Researcher: The target is an HPt domain-containing protein, with the sequence: MRTFDLIRDAVLPEFRERVADYLVEYEQVLGDSSADPQSLRIAAYQLRGYLRGLNTTRVLGMADWEELDRRVLETWLTRTPVKHSNNPQYQGAGSAPLLAAR

The starting antibody Fv is: VH: QVQLVQSGAEVKKPGSSVKVSCKASGGNFDISAINWVRQAPGQGLEWMGGINLLLNLRNYAQKFQGRVTITADKSTSTAYMELSSLRSEDTAVYYCARNPEGGPPRSSRMDVWGQGTTVTVSS VL: QSVLTQPPSASGTPGQRVTISCSGSSSNIEPSLVNWYQQLPGTAPKLLIYDNDERPSGVPDRFSGSKSGTSASLAISGLQSEDEADYYCAARDRSLNANVFGGGIKLTVL

Co-folded model of the target and the binder:
Amino acid sequence: MRTFDLIRDAVLPEFRERVADYLVEYEQVLGDSSADPQSLRIAAYQLRGYLRGLNTTRVLGMADWEELDRRVLETWLTRTPVKHSNNPQYQGAGSAPLLAAR
Amino acid sequence: QVQLVQSGAEVKKPGSSVKVSCKASGGNFDISAINWVRQAPGQGLEWMGGINLLLNLRNYAQKFQGRVTITADKSTSTAYMELSSLRSEDTAVYYCARNPEGGPPRSSRMDVWGQGTTVTVSS
Amino acid sequence: QSVLTQPPSASGTPGQRVTISCSGSSSNIEPSLVNWYQQLPGTAPKLLIYDNDERPSGVPDRFSGSKSGTSASLAISGLQSEDEADYYCAARDRSLNANVFGGGIKLTVL
């Protein structure tokens, strides 16, 4: 998946093995169109926290972190409404097309 | 302080099913991952599958796909493995094993193991 | 299906250094962190080495791990009789989307 390929390529070489291992199950969840909405939100927010940690430790550079964080937010968090008692409340239009390749 | 306690030994007939339980104490079950590993008599360790409770994600080894079901009950801190259509080759000790707490699952790191559950399949 | 290969047995004498090998591939050992398990007779496995070369608390420093390319090694220095056990390497296999174990190696202390 494109976002995960970008993360793996952007981190310092000596950390690529550990970062790739961390990402395996997140990529599985976030790449599954049938995953439940709560699992998707948990995975996406955990990934954002991880990327920030990689940035604060300089494993991931500032510009790469800013672009990757924006990509995660736009891909998984801005177009999936939170479940509200099966009442379809959401911000803006109805079902939106996919924002970008995942 | 983390401990996994498994259900007792079982004797089963071919064609039946077995459900093994794995109760966790200590630690934080709701964000952990539980793996199931078996060992036939005189044989090596074989990973069957696992459940990541934080991500609600299940993975099964291809060999067991369709016969194994892994579930969990967070209210009792208990994971379950059910193996159906049992054969004599399924005679083994079945272990549950836990990935370290405090984060997403790591590779094959399993730092706490249950005591094992012997399942014997015979007619 | 395990793709990790270990010799079926090894031996050494007390005080010697032995090296236990584990061979894998570009789909498992090379891209992943390798863990090692010790299994004493009649007991559950115990994590011995994690993340290629880290020791859990309580594991003596005479146990060490390393990884190079598609192979991993466990070294035991100052071999002792209580080190007689089965040893397993383990890694995630990315093509199988599974954890895999080596076949195990029986270490005998002569």

Modeller: Every structure and binding effect we discuss is a computational prediction, not a measurement.

Researcher: Numbering each chain sequentially, should heavy-chain D to R at position 111 be considered a gain-of-binding mutant?

Modeller: Yes, it shows a large predicted gain and becomes the current lead. Neither side chain at this CDR-H3 position keeps a stable contact with the target. Nearby, however, heavy-chain R106 gains a salt bridge to target D21 and heavy-chain S107 a hydrogen bond to target E25, while heavy-chain L55 loses its backbone hydrogen bond to target S39. The benefit may be indirect, through a repositioned loop or a better charge match to this acidic surface.

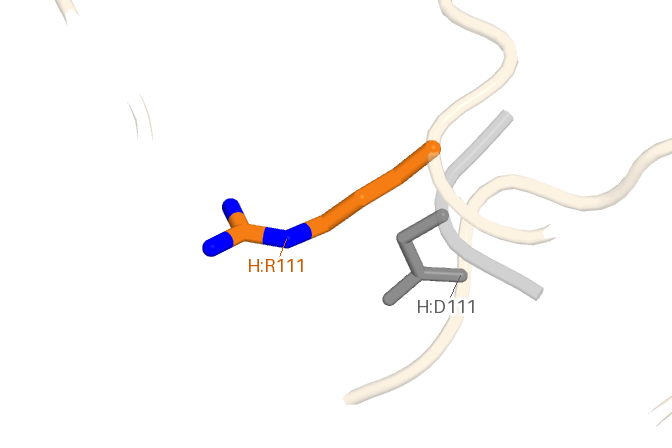
Heavy-chain D to R at position 111, with the old side chain gray and the new one orange; target residues, blue in close-ups, are too distant to appear here. In every panel, a dashed line is a polar contact in that particular model; the text goes by what most predictions agree on, which may be fewer bonds.

Researcher: Is binding lost with heavy-chain S to L at position 108 plus light-chain R to N at position 92?

Modeller: No, it's predicted to be preserved, and the current lead stays. Heavy-chain position 108 gives up a glancing contact with target D21. Light-chain R92, in CDR-L3, rests against target V24 and hydrogen-bonds to Q28, whereas the shorter asparagine only grazes V24. The bond from heavy-chain S107 to target E25 also goes, so these contacts seem dispensable here.

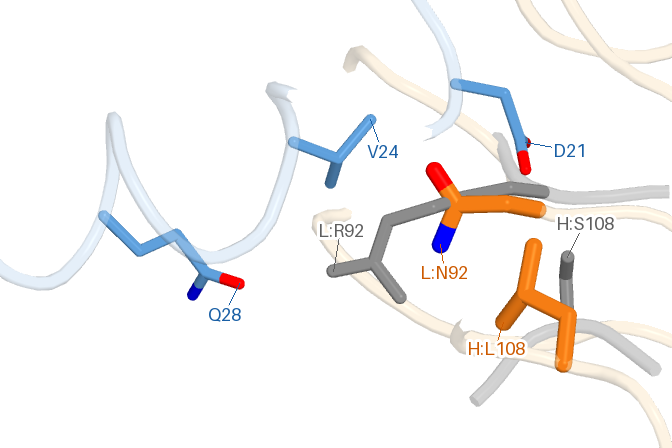
Light-chain R to N at position 92 and heavy-chain S to L at position 108, with target D21, V24 and Q28.

Researcher: So if I introduce heavy-chain N to D at position 59, does binding go down?

Modeller: Yes, predicted binding drops sharply. Both side chains hydrogen-bond from CDR-H2 to target Q28. Heavy-chain S107 loses its bond to target E25, but the previous mutant tolerates that, so the contacts don't explain the drop. A negative charge may be unwelcome beside this acidic helix.

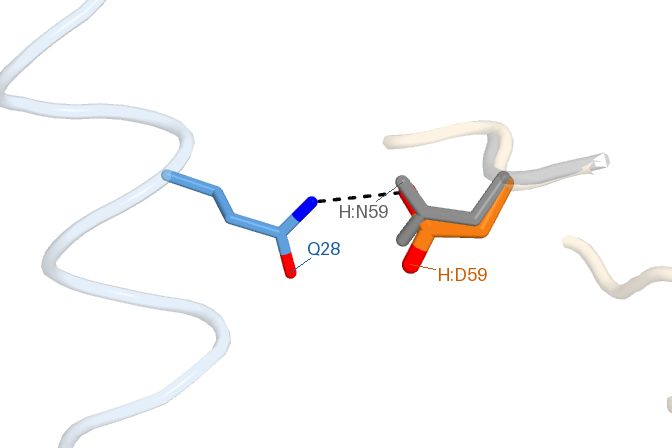
Heavy-chain N to D at position 59, with target Q28.

Researcher: Claim: heavy-chain L to F at position 57 makes a better binder than the current lead. Agree or disagree?

Modeller: Disagree; it's predicted to bind far worse. This CDR-H2 leucine fits against target E25, Q28 and V29, and phenylalanine keeps only Q28 and V29. Heavy-chain N59 and light-chain R92 lose their hydrogen bonds to target Q28, and heavy-chain P104 leaves target Y22. The larger, rigid ring probably disturbs the surrounding fit.

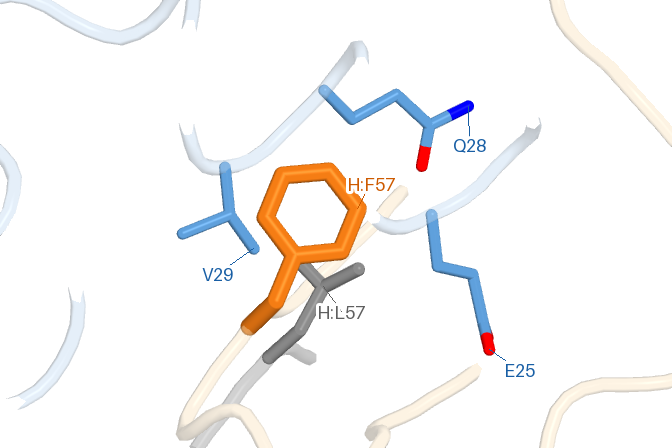
Heavy-chain L to F at position 57, with target E25, Q28 and V29.

Researcher: Should heavy-chain R to E at position 106 be considered a gain-of-binding mutant?

Modeller: No, the predicted effect is neutral, so it isn't kept. This CDR-H3 arginine forms a salt bridge with target D21 but lies near the like-charged target R18. Glutamate loses the bridge and puts a negative charge near D21. Light-chain R92 may compensate by switching from target Q28 to a salt bridge with D21.

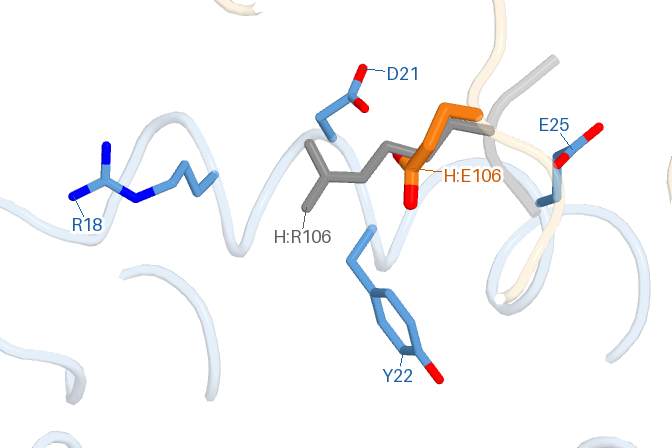
Heavy-chain R to E at position 106, with target R18, D21, Y22 and E25.

Researcher: Is binding lost with light-chain E to G at position 54?

Modeller: No, modelled binding is preserved, and the current lead is unchanged. Glycine removes a CDR-L2 salt bridge to target R18, and light-chain R92 loses its bond to target Q28, while heavy-chain L54 settles against target I42. Either the bridge contributes little or the new hydrophobic contact offsets it.

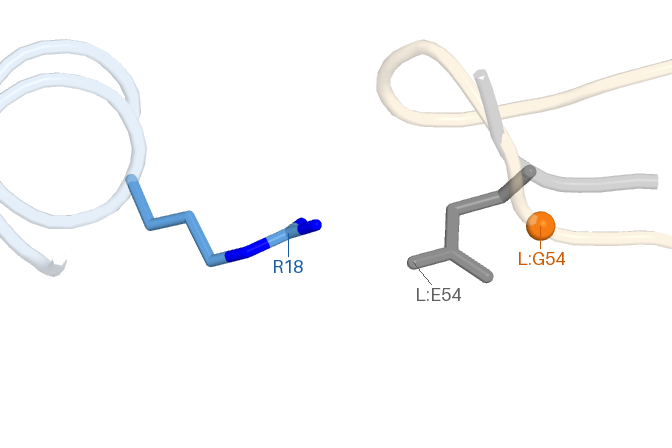
Light-chain E to G at position 54, with target R18.

Researcher: So if I introduce heavy-chain N to R at position 52 and light-chain D to R at position 51, does binding go down?

Modeller: Yes, it drops steeply in the prediction. In the current lead, heavy-chain N52 hydrogen-bonds to target E25, and light-chain D51 forms a salt bridge with target R18. The mutant can't be placed reliably, so its contacts are unknown. Repulsion from R18 and crowding near E25 are both plausible.

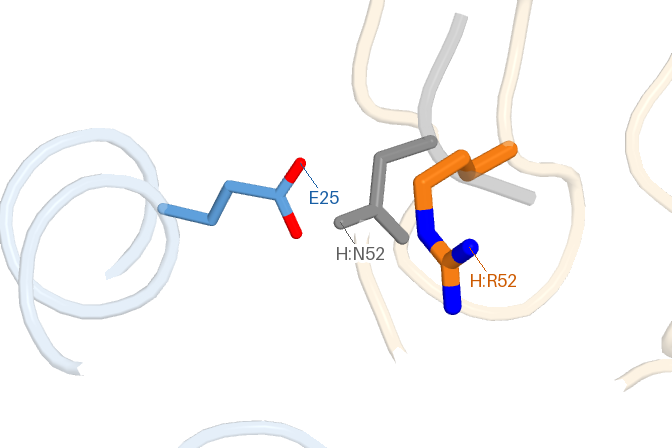
Heavy-chain N to R at position 52, with target E25.

Researcher: Claim: light-chain L to Q at position 33 with light-chain R to W at position 94 beats the current lead. Agree or disagree?

Modeller: Disagree; computed binding is much weaker. In CDR-L1, L33 lies across target E17, R18 and D21. Glutamine hydrogen-bonds to E17 and still meets D21, but leaves R18. Tryptophan reaches target A20 and V24, where the arginine has no lasting contact. Heavy-chain N52 loses its packing against target E25, and light-chain R92 its bond to target Q28. Either substitution could be responsible.

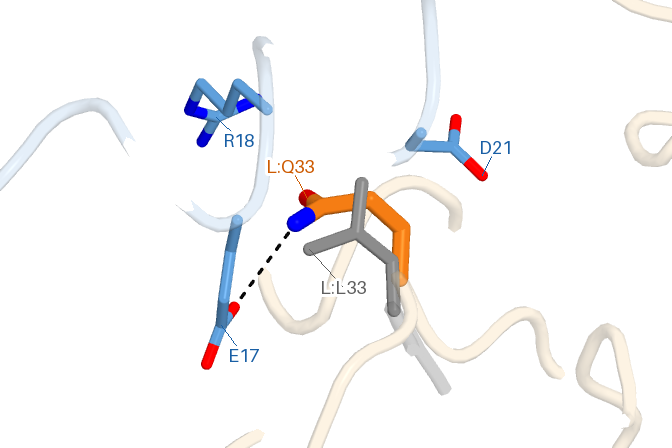
Light-chain L to Q at position 33, with target E17, R18 and D21.

Researcher: Should heavy-chain N to R at position 52, on its own, be considered a gain-of-binding mutant?

Modeller: No, it shows a large predicted loss. Arginine replaces asparagine's hydrogen bond and close fit to target E25 with a salt bridge, and the heavy chain gains contacts with target Y22, S39 and I42. However, heavy-chain L55 comes off E25, and light-chain R92 loses its bond to target Q28. A compact fit in CDR-H2 seems to matter more than complementary charge.

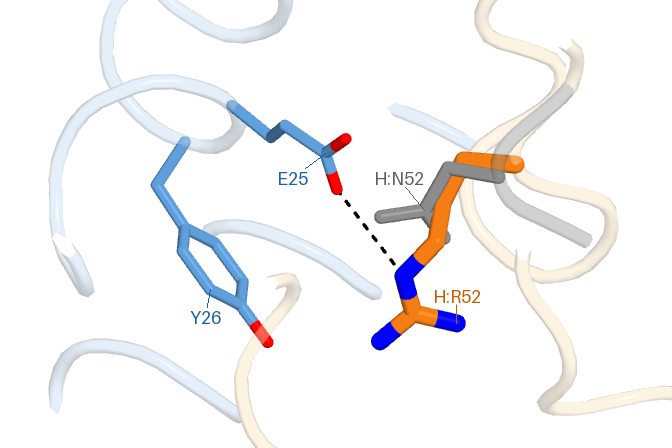
Heavy-chain N to R at position 52, with target E25 and Y26.

Researcher: Is binding lost with heavy-chain S to M at position 107 plus light-chain E to R at position 30?

Modeller: No, a gain is predicted, and this becomes the current lead. Serine hydrogen-bonds to target E25; methionine does so through its backbone and also nestles against it. Light-chain position 30 only brushes target E17 either way, though arginine may suit that acid better. Heavy-chain L54 and L55 pick up target I42 and S39 respectively, while heavy-chain N52 loses packing against target E25 and light-chain R92 its bond to target Q28. The credit can't be divided between the substitutions.

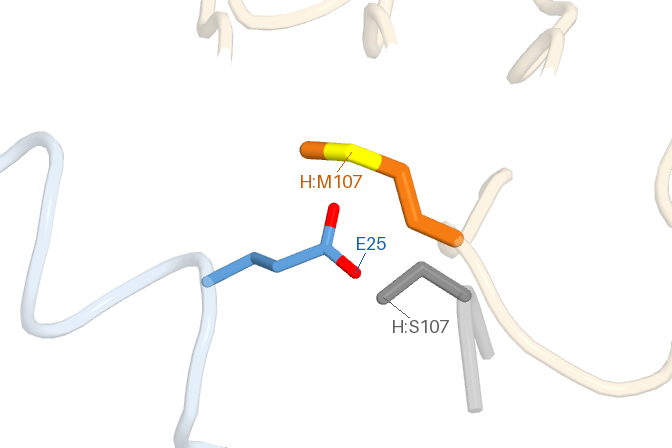
Heavy-chain S to M at position 107, with target E25.

Researcher: So if I introduce heavy-chain N to S at position 28 and light-chain N to K at position 97, does binding go down?

Modeller: No, predicted binding goes up, and both join the current lead. Heavy-chain position 28, in CDR-H1, has no persistent target contact before or after, and the CDR-L3 lysine gives up asparagine's hydrogen bond to target Q28. Heavy-chain R106, though, gains a salt bridge to target E25 and a hydrogen bond to the backbone of target D21. The pair appears to act indirectly, perhaps helped by added positive charge.

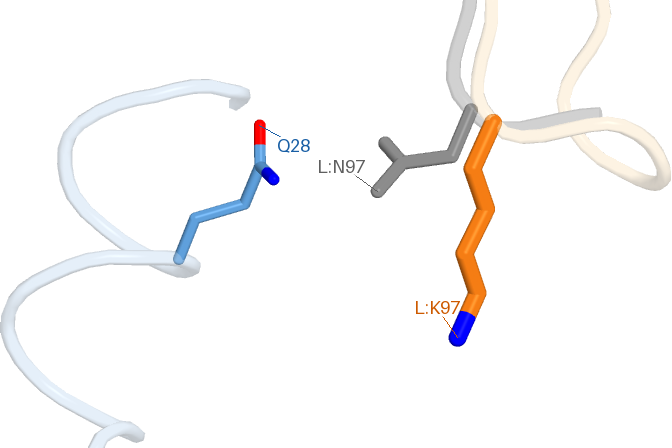
Light-chain N to K at position 97, with target Q28.

Researcher: Claim: heavy-chain N to E at position 52 with heavy-chain P to Y at position 104 binds better than the current lead. Agree or disagree?

Modeller: Disagree; it's expected to bind far worse. Heavy-chain N52 bonds to target E25 and heavy-chain P104 leans on target Y22, but the mutant's placement is too uncertain to describe. Glutamate could repel E25, and replacing proline could reshape CDR-H3.

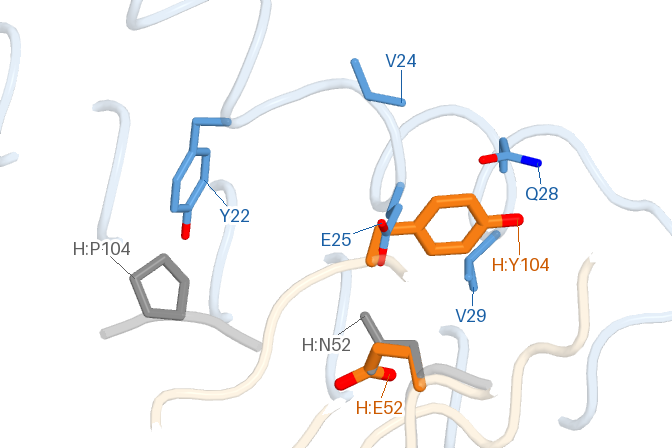
Heavy-chain P to Y at position 104 and N to E at position 52, overlaid on the earlier design's pose, with target Y22, V24, E25, Q28 and V29.

Researcher: Should heavy-chain P to H at position 104 plus light-chain L to N at position 33 be considered a gain-of-binding mutant?

Modeller: No, it loses heavily in predicted binding. Histidine keeps proline's contact with target Y22. Asparagine adds a hydrogen bond to target D21 but lacks leucine's contact with target E17. Heavy-chain R106 and R109 lose their respective salt bridges to target E25 and D21, and light-chain N52 its hydrogen bond to E17. That thinner polar network may account for the loss.

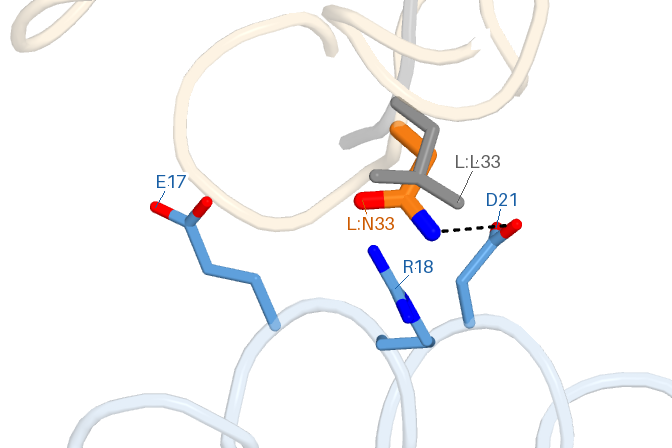
Light-chain L to N at position 33, with target E17, R18 and D21.

Researcher: Is binding lost with heavy-chain N to H at position 52 and heavy-chain N to Q at position 56?

Modeller: Yes, modelled binding declines greatly. These CDR-H2 asparagines hydrogen-bond to target E25 and the target loop residue D36, respectively. Histidine merely rests against E25, and glutamine only skims target D36 and S39. Heavy-chain R109 also loses its bridge to target D21. Hydrogen bonds need precise geometry, which these larger polar residues may miss.

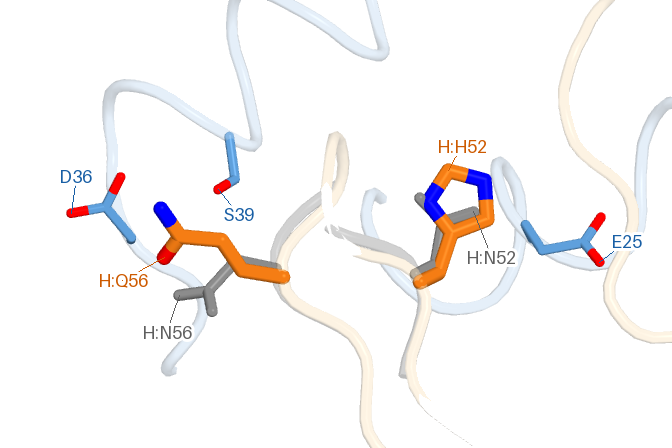
Heavy-chain N to Q at position 56 and N to H at position 52, with target E25, D36 and S39.

Researcher: So if I introduce heavy-chain M to P at position 107 and light-chain L to R at position 33, does binding go down?

Modeller: Yes, the predicted drop is large. Proline still touches target E25 but loses the backbone hydrogen bond, consistent with its missing amide hydrogen. Arginine keeps leucine's contacts and bridges to target D21, yet sits against the positive target R18. Heavy-chain R106 loses its hold on D21, perhaps displaced by the new arginine, although light-chain R92 regains its bond to target Q28.

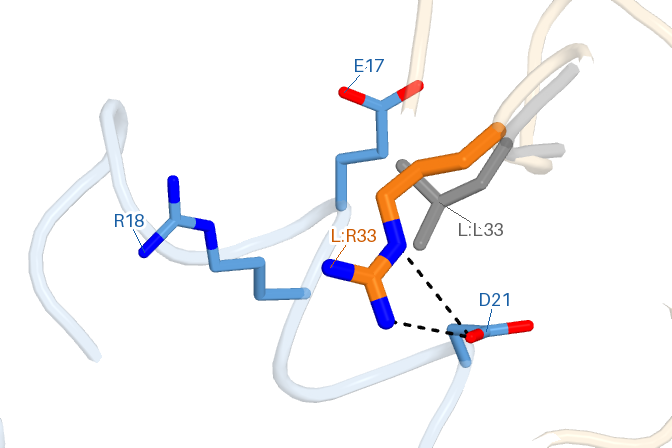
Light-chain L to R at position 33, with target E17, R18 and D21.

Researcher: Claim: heavy-chain P to F at position 104 with heavy-chain P to N at position 105 improves on the current lead. Agree or disagree?

Modeller: Disagree; it's computed to bind worse. Heavy-chain position 104 moves from target Y22 to Y26 and Y50, while its neighbour still only grazes target E25. Heavy-chain R106 loses its bridge to E25 and its bond to the backbone of target D21, heavy-chain R109 loses its bridge to D21, and light-chain R94 approaches the like-charged target R8. The prolines may hold CDR-H3 in a shape that aims its arginines.

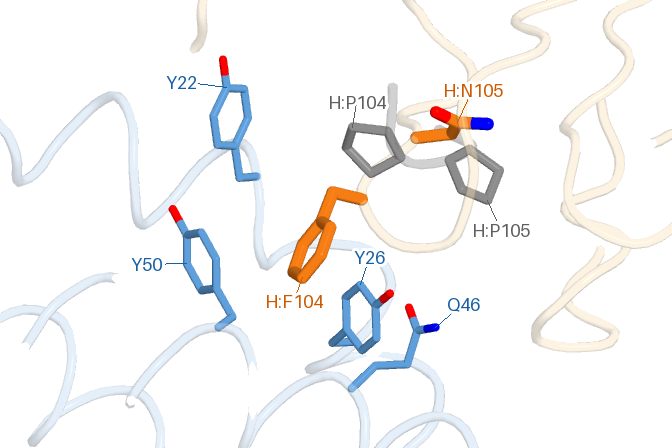
Heavy-chain P to F at position 104 and P to N at position 105, with target Y22, Y26, Q46 and Y50.

Researcher: Should heavy-chain L to R at position 54 plus light-chain R to T at position 94 be considered a gain-of-binding mutant?

Modeller: No, a large loss is predicted. The heavy-chain arginine trades leucine's hydrophobic contact with target I42 for packing and a hydrogen bond at target Q46. Light-chain position 94 loses only a faint contact with target A20. Heavy-chain N56 releases target D36, and heavy-chain R106 loses its bridge to target E25 and its bond to the backbone of target D21. Disruption of CDR-H2 is plausible, but neither substitution is isolated.

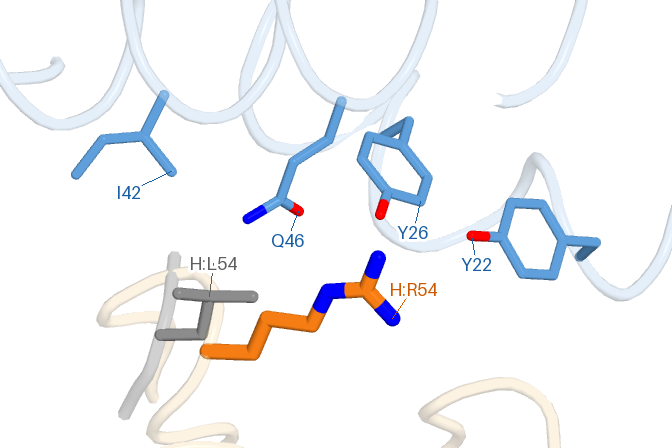
Heavy-chain L to R at position 54, with target Y22, Y26, I42 and Q46.

Researcher: Which design is best overall?

Modeller: The current lead, which has a confidently modelled interface and far better predicted binding than the start. Its heavy chain carries N to S at position 28, S to M at position 107 and D to R at position 111. Its light chain carries E to R at position 30 and N to K at position 97.

Its sequence is: VH: QVQLVQSGAEVKKPGSSVKVSCKASGGSFDISAINWVRQAPGQGLEWMGGINLLLNLRNYAQKFQGRVTITADKSTSTAYMELSSLRSEDTAVYYCARNPEGGPPRMSRMRVWGQGTTVTVSS VL: QSVLTQPPSASGTPGQRVTISCSGSSSNIRPSLVNWYQQLPGTAPKLLIYDNDERPSGVPDRFSGSKSGTSASLAISGLQSEDEADYYCAARDRSLKANVFGGGIKLTVL

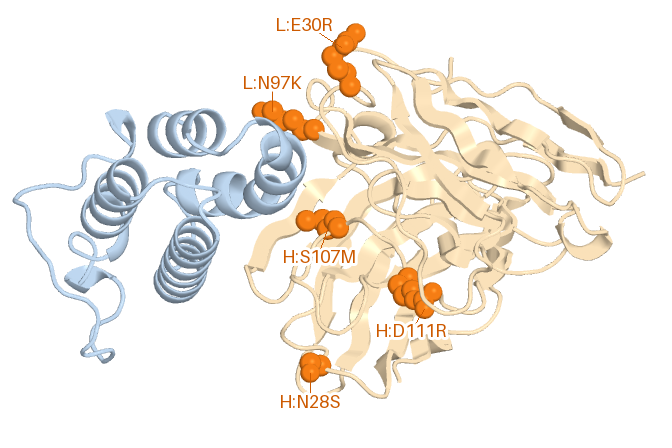
The whole final complex, with the target pale blue, the binder pale orange and side chains that differ from the start as orange spheres.

Researcher: What does this target want from a binder?

Modeller: The predictions favor a closely fitted CDR-H2. Heavy-chain asparagines 52, 56 and 59 hydrogen-bond to target E25, D36 and Q28, while heavy-chain leucines 54, 55 and 57 cover a patch including target Y26, V29, I42 and A43. In CDR-H3, they favor proline 104 against target Y22 and a residue at 107 whose backbone can bond to target E25. Heavy-chain R106 and R109 engage the target's acids, though R106 is replaceable in an earlier lead.

On the light chain, they favor leucine 33 against target E17 and D21. Light-chain N52 and K67 also meet E17, and light-chain D51 pairs with target R18. Every improvement adds net positive charge at positions with little or no direct contact.

The predictions argue most clearly against arginine at heavy-chain 52, phenylalanine at heavy-chain 57 and aspartate at heavy-chain 59. Paired substitutions also caution against polar or charged replacements for light-chain L33 or heavy-chain L54, removing heavy-chain P104, and putting proline at heavy-chain 107. Overall, they favor keeping the core's fit and adding positive charge around it.